Mutational analysis of an antibody Fv modelled against a DUF952 protein

The starting design is an antibody Fv that sits across loops and short helical segments of its target, a DUF952 domain-containing protein from Bacteroidota. All structures described here are computed, as are the effects on binding, and none has been tested by experiment.

Target sequence: MIYHLISEAAWNKQIHERVLKVPSLEVEGFIHCCTQQQIEGVLSRYFKGQTDLLVLAIDEHKLEAELRLEKSTNDELFPHVYGAINKGAILSVNRVGKQN

Starting design: VH: EVQLQESGPSLVKPSQTLSLTCSVTGDSNTRVNRSWIRKFPGNKLEYMGYIRYKGKTYYHPSLKSRISITRDTSKNQYYLQLNSVTTEDTATYYCARSSPGYWGQGTSVTVSS VL: DIVLTQSPATLSVTPGDSVSLSCRASQSVEIYLHWYQQKSHESPRLLIKYASVLVSGIPSRFSGSGSGTDFTLSINSVETEDFGMYFCQQSFEKLVTFGGGTKLEIK

Predicted structure:
Amino acid sequence: MIYHLISEAAWNKQIHERVLKVPSLEVEGFIHCCTQQQIEGVLSRYFKGQTDLLVLAIDEHKLEAELRLEKSTNDELFPHVYGAINKGAILSVNRVGKQN
Amino acid sequence: EVQLQESGPSLVKPSQTLSLTCSVTGDSNTRVNRSWIRKFPGNKLEYMGYIRYKGKTYYHPSLKSRISITRDTSKNQYYLQLNSVTTEDTATYYCARSSPGYWGQGTSVTVSS
Amino acid sequence: DIVLTQSPATLSVTPGDSVSLSCRASQSVEIYLHWYQQKSHESPRLLIKYASVLVSGIPSRFSGSGSGTDFTLSINSVETEDFGMYFCQQSFEKLVTFGGGTKLEIK
Repeated sequence: MIYHLISEAAWNKQIHERVLKVPSLEVEGFIHCCTQQQIEGVLSRYFKGQTDLLVLAIDEHKLEAELRLEKSTNDELFPHVYGAINKGAILSVNRVGKQN
Repeated sequence: EVQLQESGPSLVKPSQTLSLTCSVTGDSNTRVNRSWIRKFPGNKLEYMGYIRYKGKTYYHPSLKSRISITRDTSKNQYYLQLNSVTTEDTATYYCARSSPGYWGQGTSVTVSS
Repeated sequence: DIVLTQSPATLSVTPGDSVSLSCRASQSVEIYLHWYQQKSHESPRLLIKYASVLVSGIPSRFSGSGSGTDFTLSINSVETEDFGMYFCQQSFEKLVTFGGGTKLEIK
């Protein structure tokens, strides 16, 4: 199971699309994801003080795009998805509380 | 350690094609986008475009008619061609990873008669 | 195009001073804003990614804040090696753009 953090606004713009795309896919070539254990760190580093965030739970076995585990922040391995995320791989969408 | 090195001519005549090579070493991630950026006299930076690992490109609209970005994955090299150059193309040219962090040393190119 | 406006254009300080550099976007770029340092005759070096995330190996005196349209790079207790140019960059759109830069110079 891998996870993606996204604003509710960005998710709602794509609610009817077959796939999820985010800016990093176009500019960097992949979508940033994280493991369950990495969610809190991503929230505190990247989304501090932000509200209206969603956590997408993604079944990596249902992904159409290639998944790679690669070094990123703090030399930790993070899951990177090299393509748009098919909605069929998204198992749940849950609201995240405000981060300090 | 990821290293990018630009190579090519430092002087090009107007109307000619500028051709630059980016050689990449120490990068185990060959799938991130590769890009070209230039810095004009006066410190203005311009993103010229990128190539994805599957070969799809994006180009700055003002350059679209005369720019080409290509790659040779067997050599871990990326290429810039800029056709029909003018003195306004005088700049320092950088290759970069589109994932933030890794720019080459830059190569100074002067377009002059 | 998303225009990034950096201010001030030049900032003259004494080593040990703390400073803040501003980058304002013409429209929201969410957290897709990055900061680079470029010293004379060197390539740009990434300092801060995604508005606030310090890049590995960058001194902790550098920090970034903001989201949307207003972003700040802060340097706590400037050191002599910090003088040079600072650029912001957005990656919210595939047409990537840069700010005009702030020159940090010794007073």

The prefixes H: and L: mark the antibody's heavy and light chains, and unprefixed residues belong to the target. Numbering is sequential along each chain and follows no antibody scheme.

The heavy chain meets the target's Glu26–Val27–Glu28 segment through H:Asn33, H:Tyr50 and H:Pro100. Nearby, H:Asn29 hydrogen-bonds to Glu70 and Tyr82, while H:Arg31 lies against Glu66, Arg68 and Tyr82. In the light chain, L:Tyr32 and L:Phe92 rest on Pro23, and L:Ile31, L:Tyr50, L:Ser52 and L:Val53 line the stretch from Arg45 to Phe47. Each variant is built on and compared with the best design so far, called the incumbent.

1. With H:p.Arg31Tyr and L:p.Ile31Ser, predicted binding is essentially unchanged. H:Tyr31 gives up the salt bridge to Glu66 but replaces a like-charge approach to Arg68 with a hydrogen bond. L:Ser31 loses the packing against Phe47 and only grazes Gln50. A gain and a loss may cancel, and the starting design remains the incumbent.

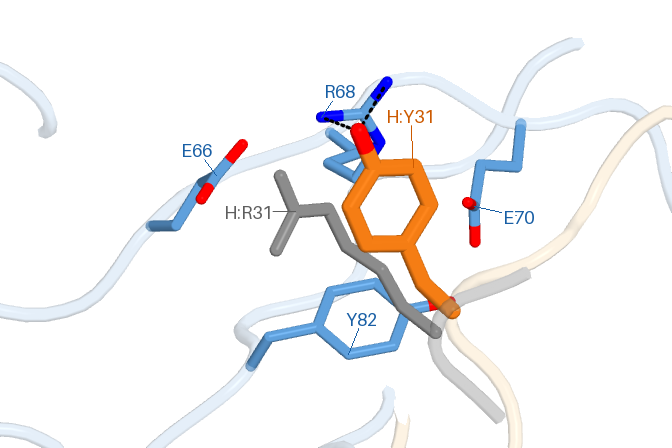
H:p.Arg31Tyr, with the old side chain in gray, the new one in orange, and target residues Glu66, Arg68, Glu70 and Tyr82 in blue. In every panel, a dashed line is a polar contact in that particular model; the text follows the consensus of the predictions, so the two can differ.

2. The variant combining L:p.Tyr32Met and L:p.Ser52Asp is predicted to bind far worse. It replaces both the ring that rests on Pro23 and the serine that bonds to the Arg45 backbone. No reliable binding arrangement emerges, so the new contacts are unknown and neither mutation can be singled out.

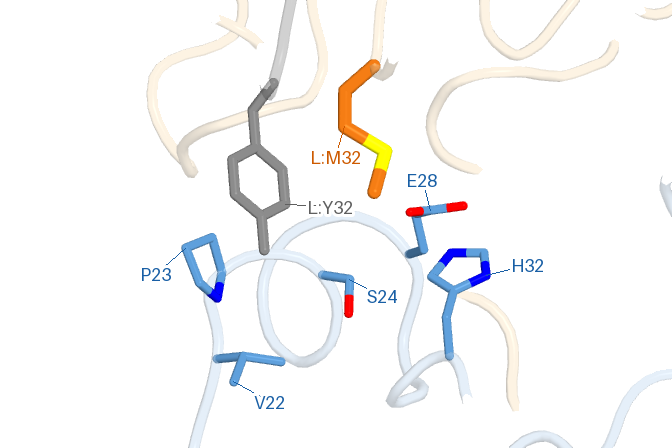
L:p.Tyr32Met beside target residues Val22, Pro23, Ser24, Glu28 and His32.

3. For L:p.Tyr32Ile alone, the predicted effect is strongly negative. The antibody again cannot be placed with confidence. Since isoleucine is also hydrophobic, the result suggests that Pro23 needs something more particular, plausibly the flat aromatic face against which proline rings often stack.

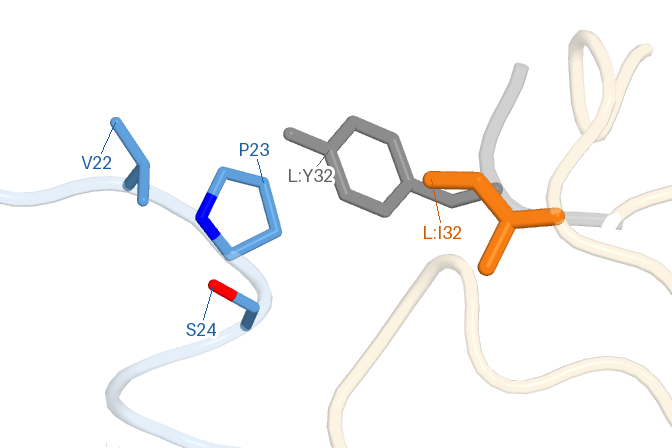
L:p.Tyr32Ile with the target's Val22, Pro23 and Ser24.

4. H:p.Asn29Lys leaves predicted binding about the same. The hydrogen bonds to Glu70 and Tyr82 give way to packing against Glu70 and a bond to the Lys71 backbone, while H:Ser98 comes into contact with Glu28. The exchange appears even, and the mutation is not kept.

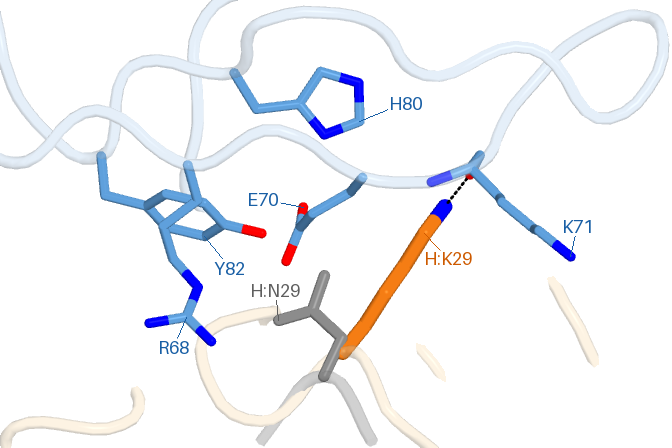
H:p.Asn29Lys among target residues Arg68, Glu70, Lys71, His80 and Tyr82.

5. The variant carrying H:p.Arg31Tyr and H:p.Asn33Ala is predicted to bind better and becomes the incumbent. H:Tyr31 hydrogen-bonds to Glu66 and lies against Arg68 and Tyr82, without arginine's like charge. H:Ala33 loses the asparagine's bonds to the Glu26 and Val27 backbone but keeps its main-chain bond and packing with Glu28. Around it, H:Tyr50 loses a bond to the Glu26 backbone and gains contact with Val27, while H:Arg52 meets Glu26 and H:Ser98 meets Glu28. Relief of repulsion and a closer fit may both contribute, so the credit belongs to the pair.

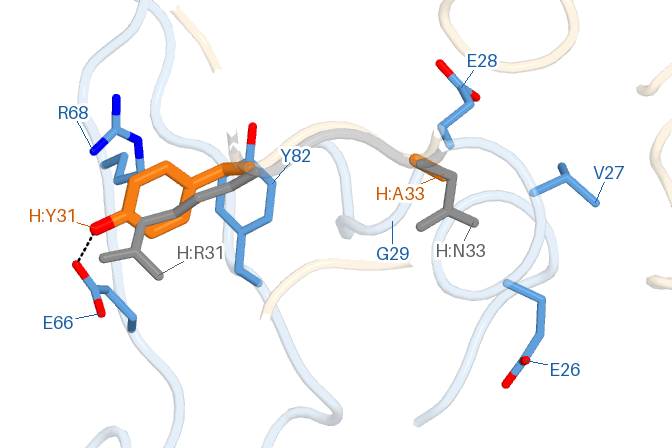
H:p.Asn33Ala and H:p.Arg31Tyr with target residues Glu26 to Gly29, Glu66, Arg68 and Tyr82.

6. When H:p.Tyr50His accompanies L:p.Tyr32Gln, predicted binding is sharply reduced. In the incumbent, H:Tyr50 bonds to Glu26 and leans on Val27, while L:Tyr32 covers Pro23. The variant yields no dependable complex. Losing L:Tyr32 may be enough, given variant 3, which leaves the histidine's own effect unresolved.

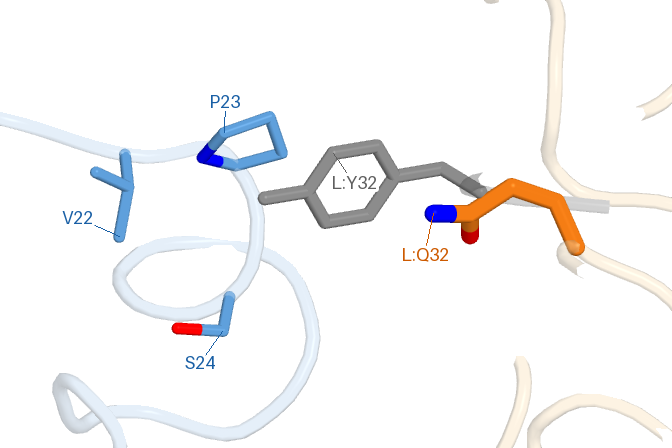
L:p.Tyr32Gln next to Val22, Pro23 and Ser24 of the target.

7. L:p.Ile31Asn improves predicted binding and is carried forward. Nonpolar contact with Phe47 is replaced by a hydrogen bond to the Tyr46 backbone. An amide that satisfies a main-chain polar group seems to suit this site better than a branched hydrocarbon. The shorter serine of variant 1 makes no such bond, perhaps for lack of reach.

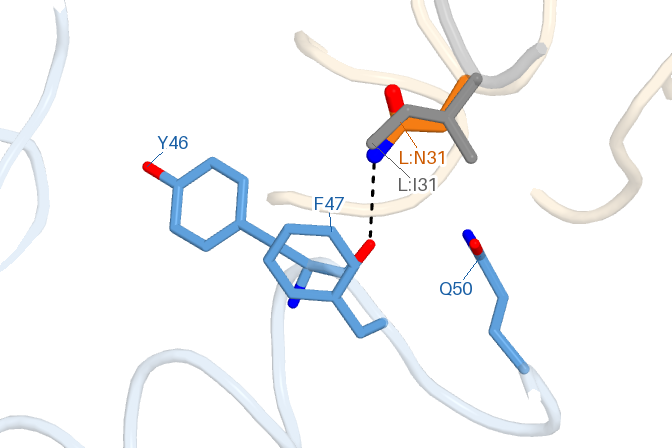
L:p.Ile31Asn with target residues Tyr46, Phe47 and Gln50.

8. With H:p.Ala33Arg, the antibody is much less likely to bind, by the model. Alanine sits directly against Glu28, main chain bonded to main chain, whereas the arginine variant has no convincing placement. Although the nearby glutamates offer complementary charge, there is probably too little room for so long a side chain.

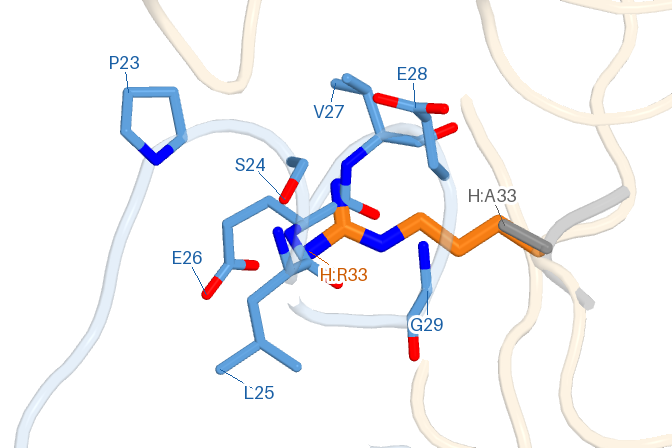
H:p.Ala33Arg laid onto the earlier design's pose, with target residues Pro23 to Gly29.

9. Together, L:p.Tyr32Arg and L:p.Lys49Arg have a large negative predicted effect. The original residues supply packing against Pro23 and a hydrogen bond to Thr73, respectively, and the variant's structure is too uncertain to show what replaces them. The outcome matches the other losses of L:Tyr32 and says little about L:Arg49.

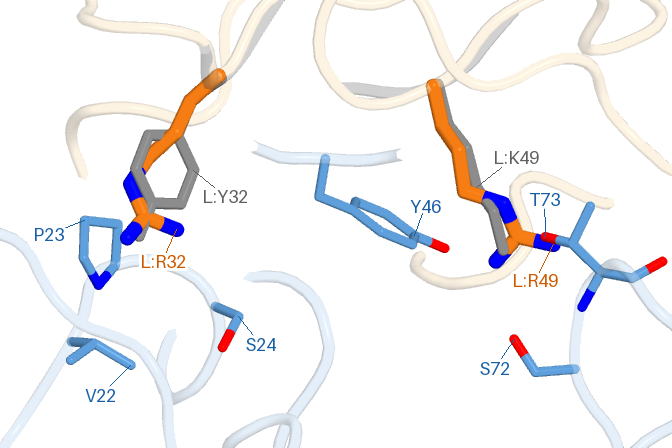
L:p.Lys49Arg and L:p.Tyr32Arg superimposed on the earlier design's pose, near target residues Pro23, Tyr46, Ser72 and Thr73.

10. With L:p.Ser52Thr and L:p.Val53Ala, predicted binding is improved, and both mutations enter the incumbent. L:Ser52 by now only brushes Arg45, whereas L:Thr52 bonds to its backbone and touches Lys48. L:Ala53 retains valine's packing against Arg45 and Tyr46 and adds a main-chain bond to Arg45, while L:Lys49 gains contact with Tyr46. The loop appears to settle closer to the target, though this variant alone cannot show which mutation allows it.

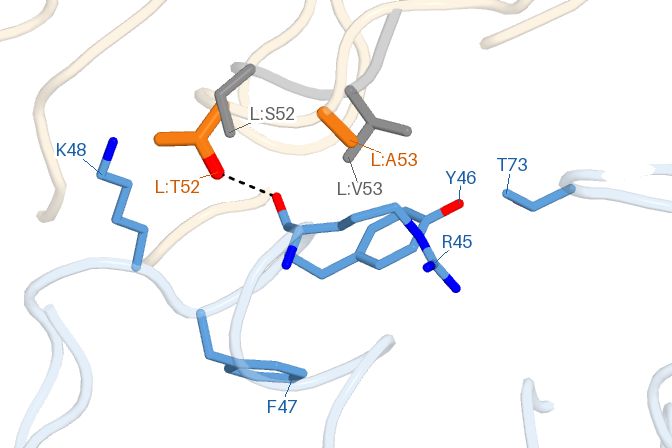
L:p.Val53Ala and L:p.Ser52Thr alongside target residues Arg45 to Lys48 and Thr73.

11. The variant with H:p.Asn29Tyr and H:p.Ala33Gly is predicted to bind much worse. H:Tyr29 trades the bonds to Glu70 and Tyr82 for the contacts that lysine makes harmlessly in variant 4. H:Gly33 has no lasting hold on Glu28, and H:Tyr50 loses its packing against Glu26 and Val27, although new bonds form to the Glu26 backbone. Glycine is therefore the likelier cause, since it removes a methyl group and can loosen the main chain, but it is not tested alone.

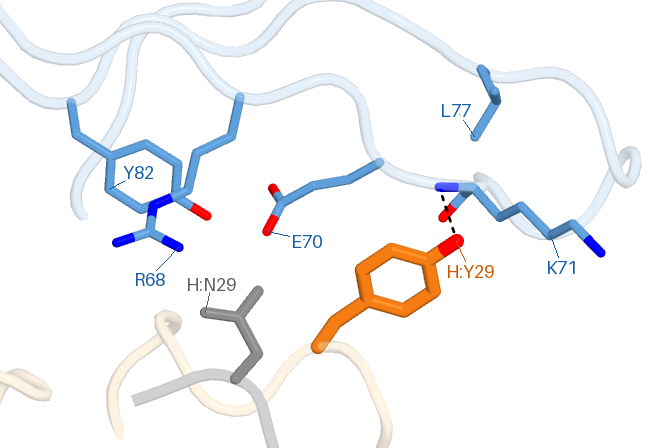
H:p.Asn29Tyr among target residues Arg68, Glu70, Lys71, Leu77 and Tyr82.

12. H:p.Ser98Lys and H:p.Ser99Ala greatly reduce predicted binding. In the incumbent, H:Ser98 lies against Glu28 and H:Ser99 shares a main-chain bond with Val27, but the variant gives no trustworthy arrangement to compare. Alanine could in principle keep that bond, so crowding by lysine is a plausible but unproven explanation.

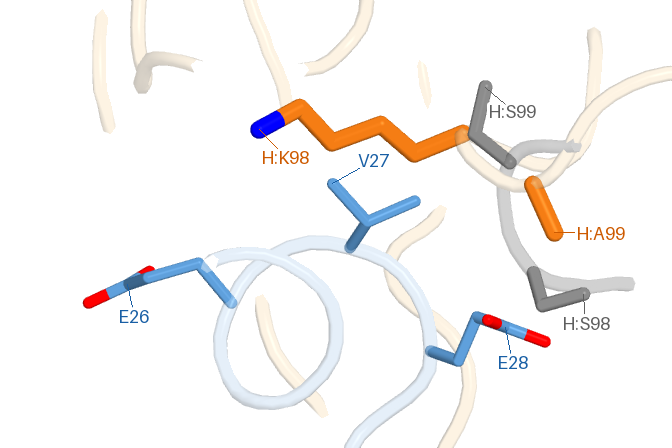
H:p.Ser99Ala and H:p.Ser98Lys with the target's Glu26, Val27 and Glu28.

13. The reversion L:p.Thr52Ser has a neutral predicted effect, and the incumbent keeps threonine. Serine makes the same bond to the Arg45 backbone and the same contact with Lys48. The extra methyl group thus seems dispensable, which points to L:Ala53 as the main source of the gain in variant 10.

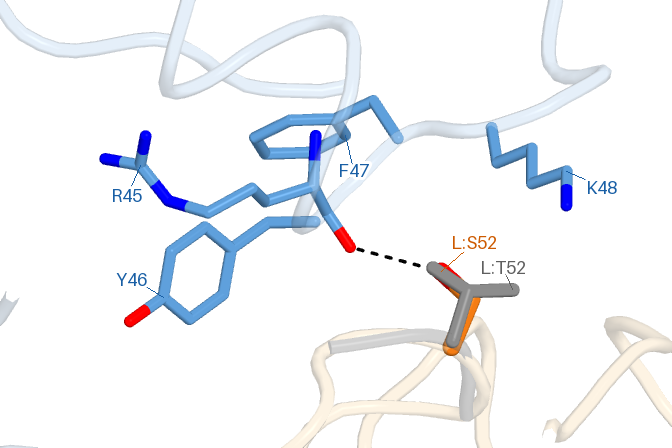
L:p.Thr52Ser beside target residues Arg45, Tyr46, Phe47 and Lys48.

14. With H:p.Asn29Trp and L:p.Ser91Ile, the antibody is about as likely to bind as before, by the model. H:Trp29 spreads over Phe30, Glu70, Lys71, Ser72 and His80 and bonds to the Lys71 backbone, while L:Ile91 turns serine's glancing contacts into packing against Val27 and Glu28. However, the asparagine's hydrogen bonds disappear, H:Arg52 loses contacts with Leu25 and Glu26, and H:Pro100 leaves Glu28. The added bulk seems merely to redistribute contact, and neither mutation is kept.

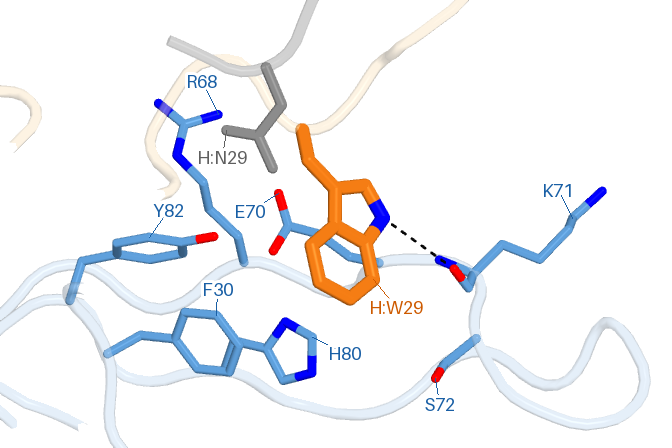
H:p.Asn29Trp with target residues including Phe30, Glu70, Lys71, Ser72 and His80.

15. For H:p.Tyr50Lys, predicted binding is greatly reduced. Tyrosine bonds to the Glu26 side chain and lies against both Glu26 and Val27, whereas lysine only bonds to the Glu26 backbone and forms no salt bridge. H:Arg52 also loses its packing against Leu25. The ring's shape and hydroxyl apparently matter more here than a charge opposite to the target's.

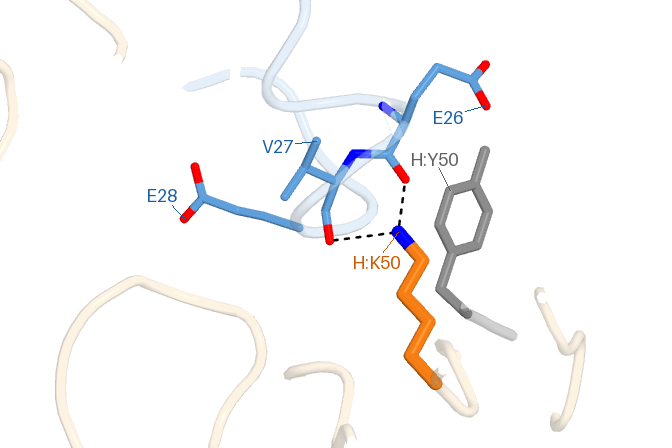
H:p.Tyr50Lys facing target residues Glu26, Val27 and Glu28.

The best design overall is variant 10, which carries H:p.Arg31Tyr, H:p.Asn33Ala, L:p.Ile31Asn, L:p.Ser52Thr and L:p.Val53Ala. It is predicted to bind far better than the starting design, and its interface is modelled with confidence.

Final design: VH: EVQLQESGPSLVKPSQTLSLTCSVTGDSNTYVARSWIRKFPGNKLEYMGYIRYKGKTYYHPSLKSRISITRDTSKNQYYLQLNSVTTEDTATYYCARSSPGYWGQGTSVTVSS VL: DIVLTQSPATLSVTPGDSVSLSCRASQSVENYLHWYQQKSHESPRLLIKYATALVSGIPSRFSGSGSGTDFTLSINSVETEDFGMYFCQQSFEKLVTFGGGTKLEIK

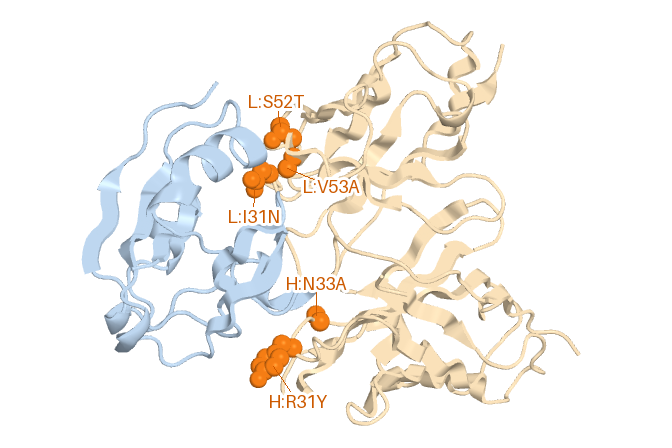
The whole final complex, with the target in pale blue, the antibody in pale orange and the side chains that differ from the start as orange spheres.

The predictions favor a binder that fits closely around the target's Pro23 to Glu28 segment. Tyrosine is preferred at L:32, against Pro23, and at H:50, against Glu26 and Val27. Small residues at H:33, H:98 and H:99 accompany close packing and main-chain pairing with Val27 and Glu28, with alanine at H:33 and serine at the other two in the best design. On one flank, tyrosine at H:31, adopted together with H:Ala33, suits the mixed charges of Glu66 and Arg68. On the other, the predictions favor bonds to the Arg45 and Tyr46 backbone, made by asparagine at L:31, serine or threonine at L:52, and alanine at L:53.

The predictions disfavor replacing either central tyrosine, placing arginine or probably glycine at H:33, and introducing long cationic side chains at the core simply because Glu26 and Glu28 are acidic. Larger residues at H:29 bring no predicted gain. In these models, the target rewards shape and backbone hydrogen bonding more than added charge or bulk.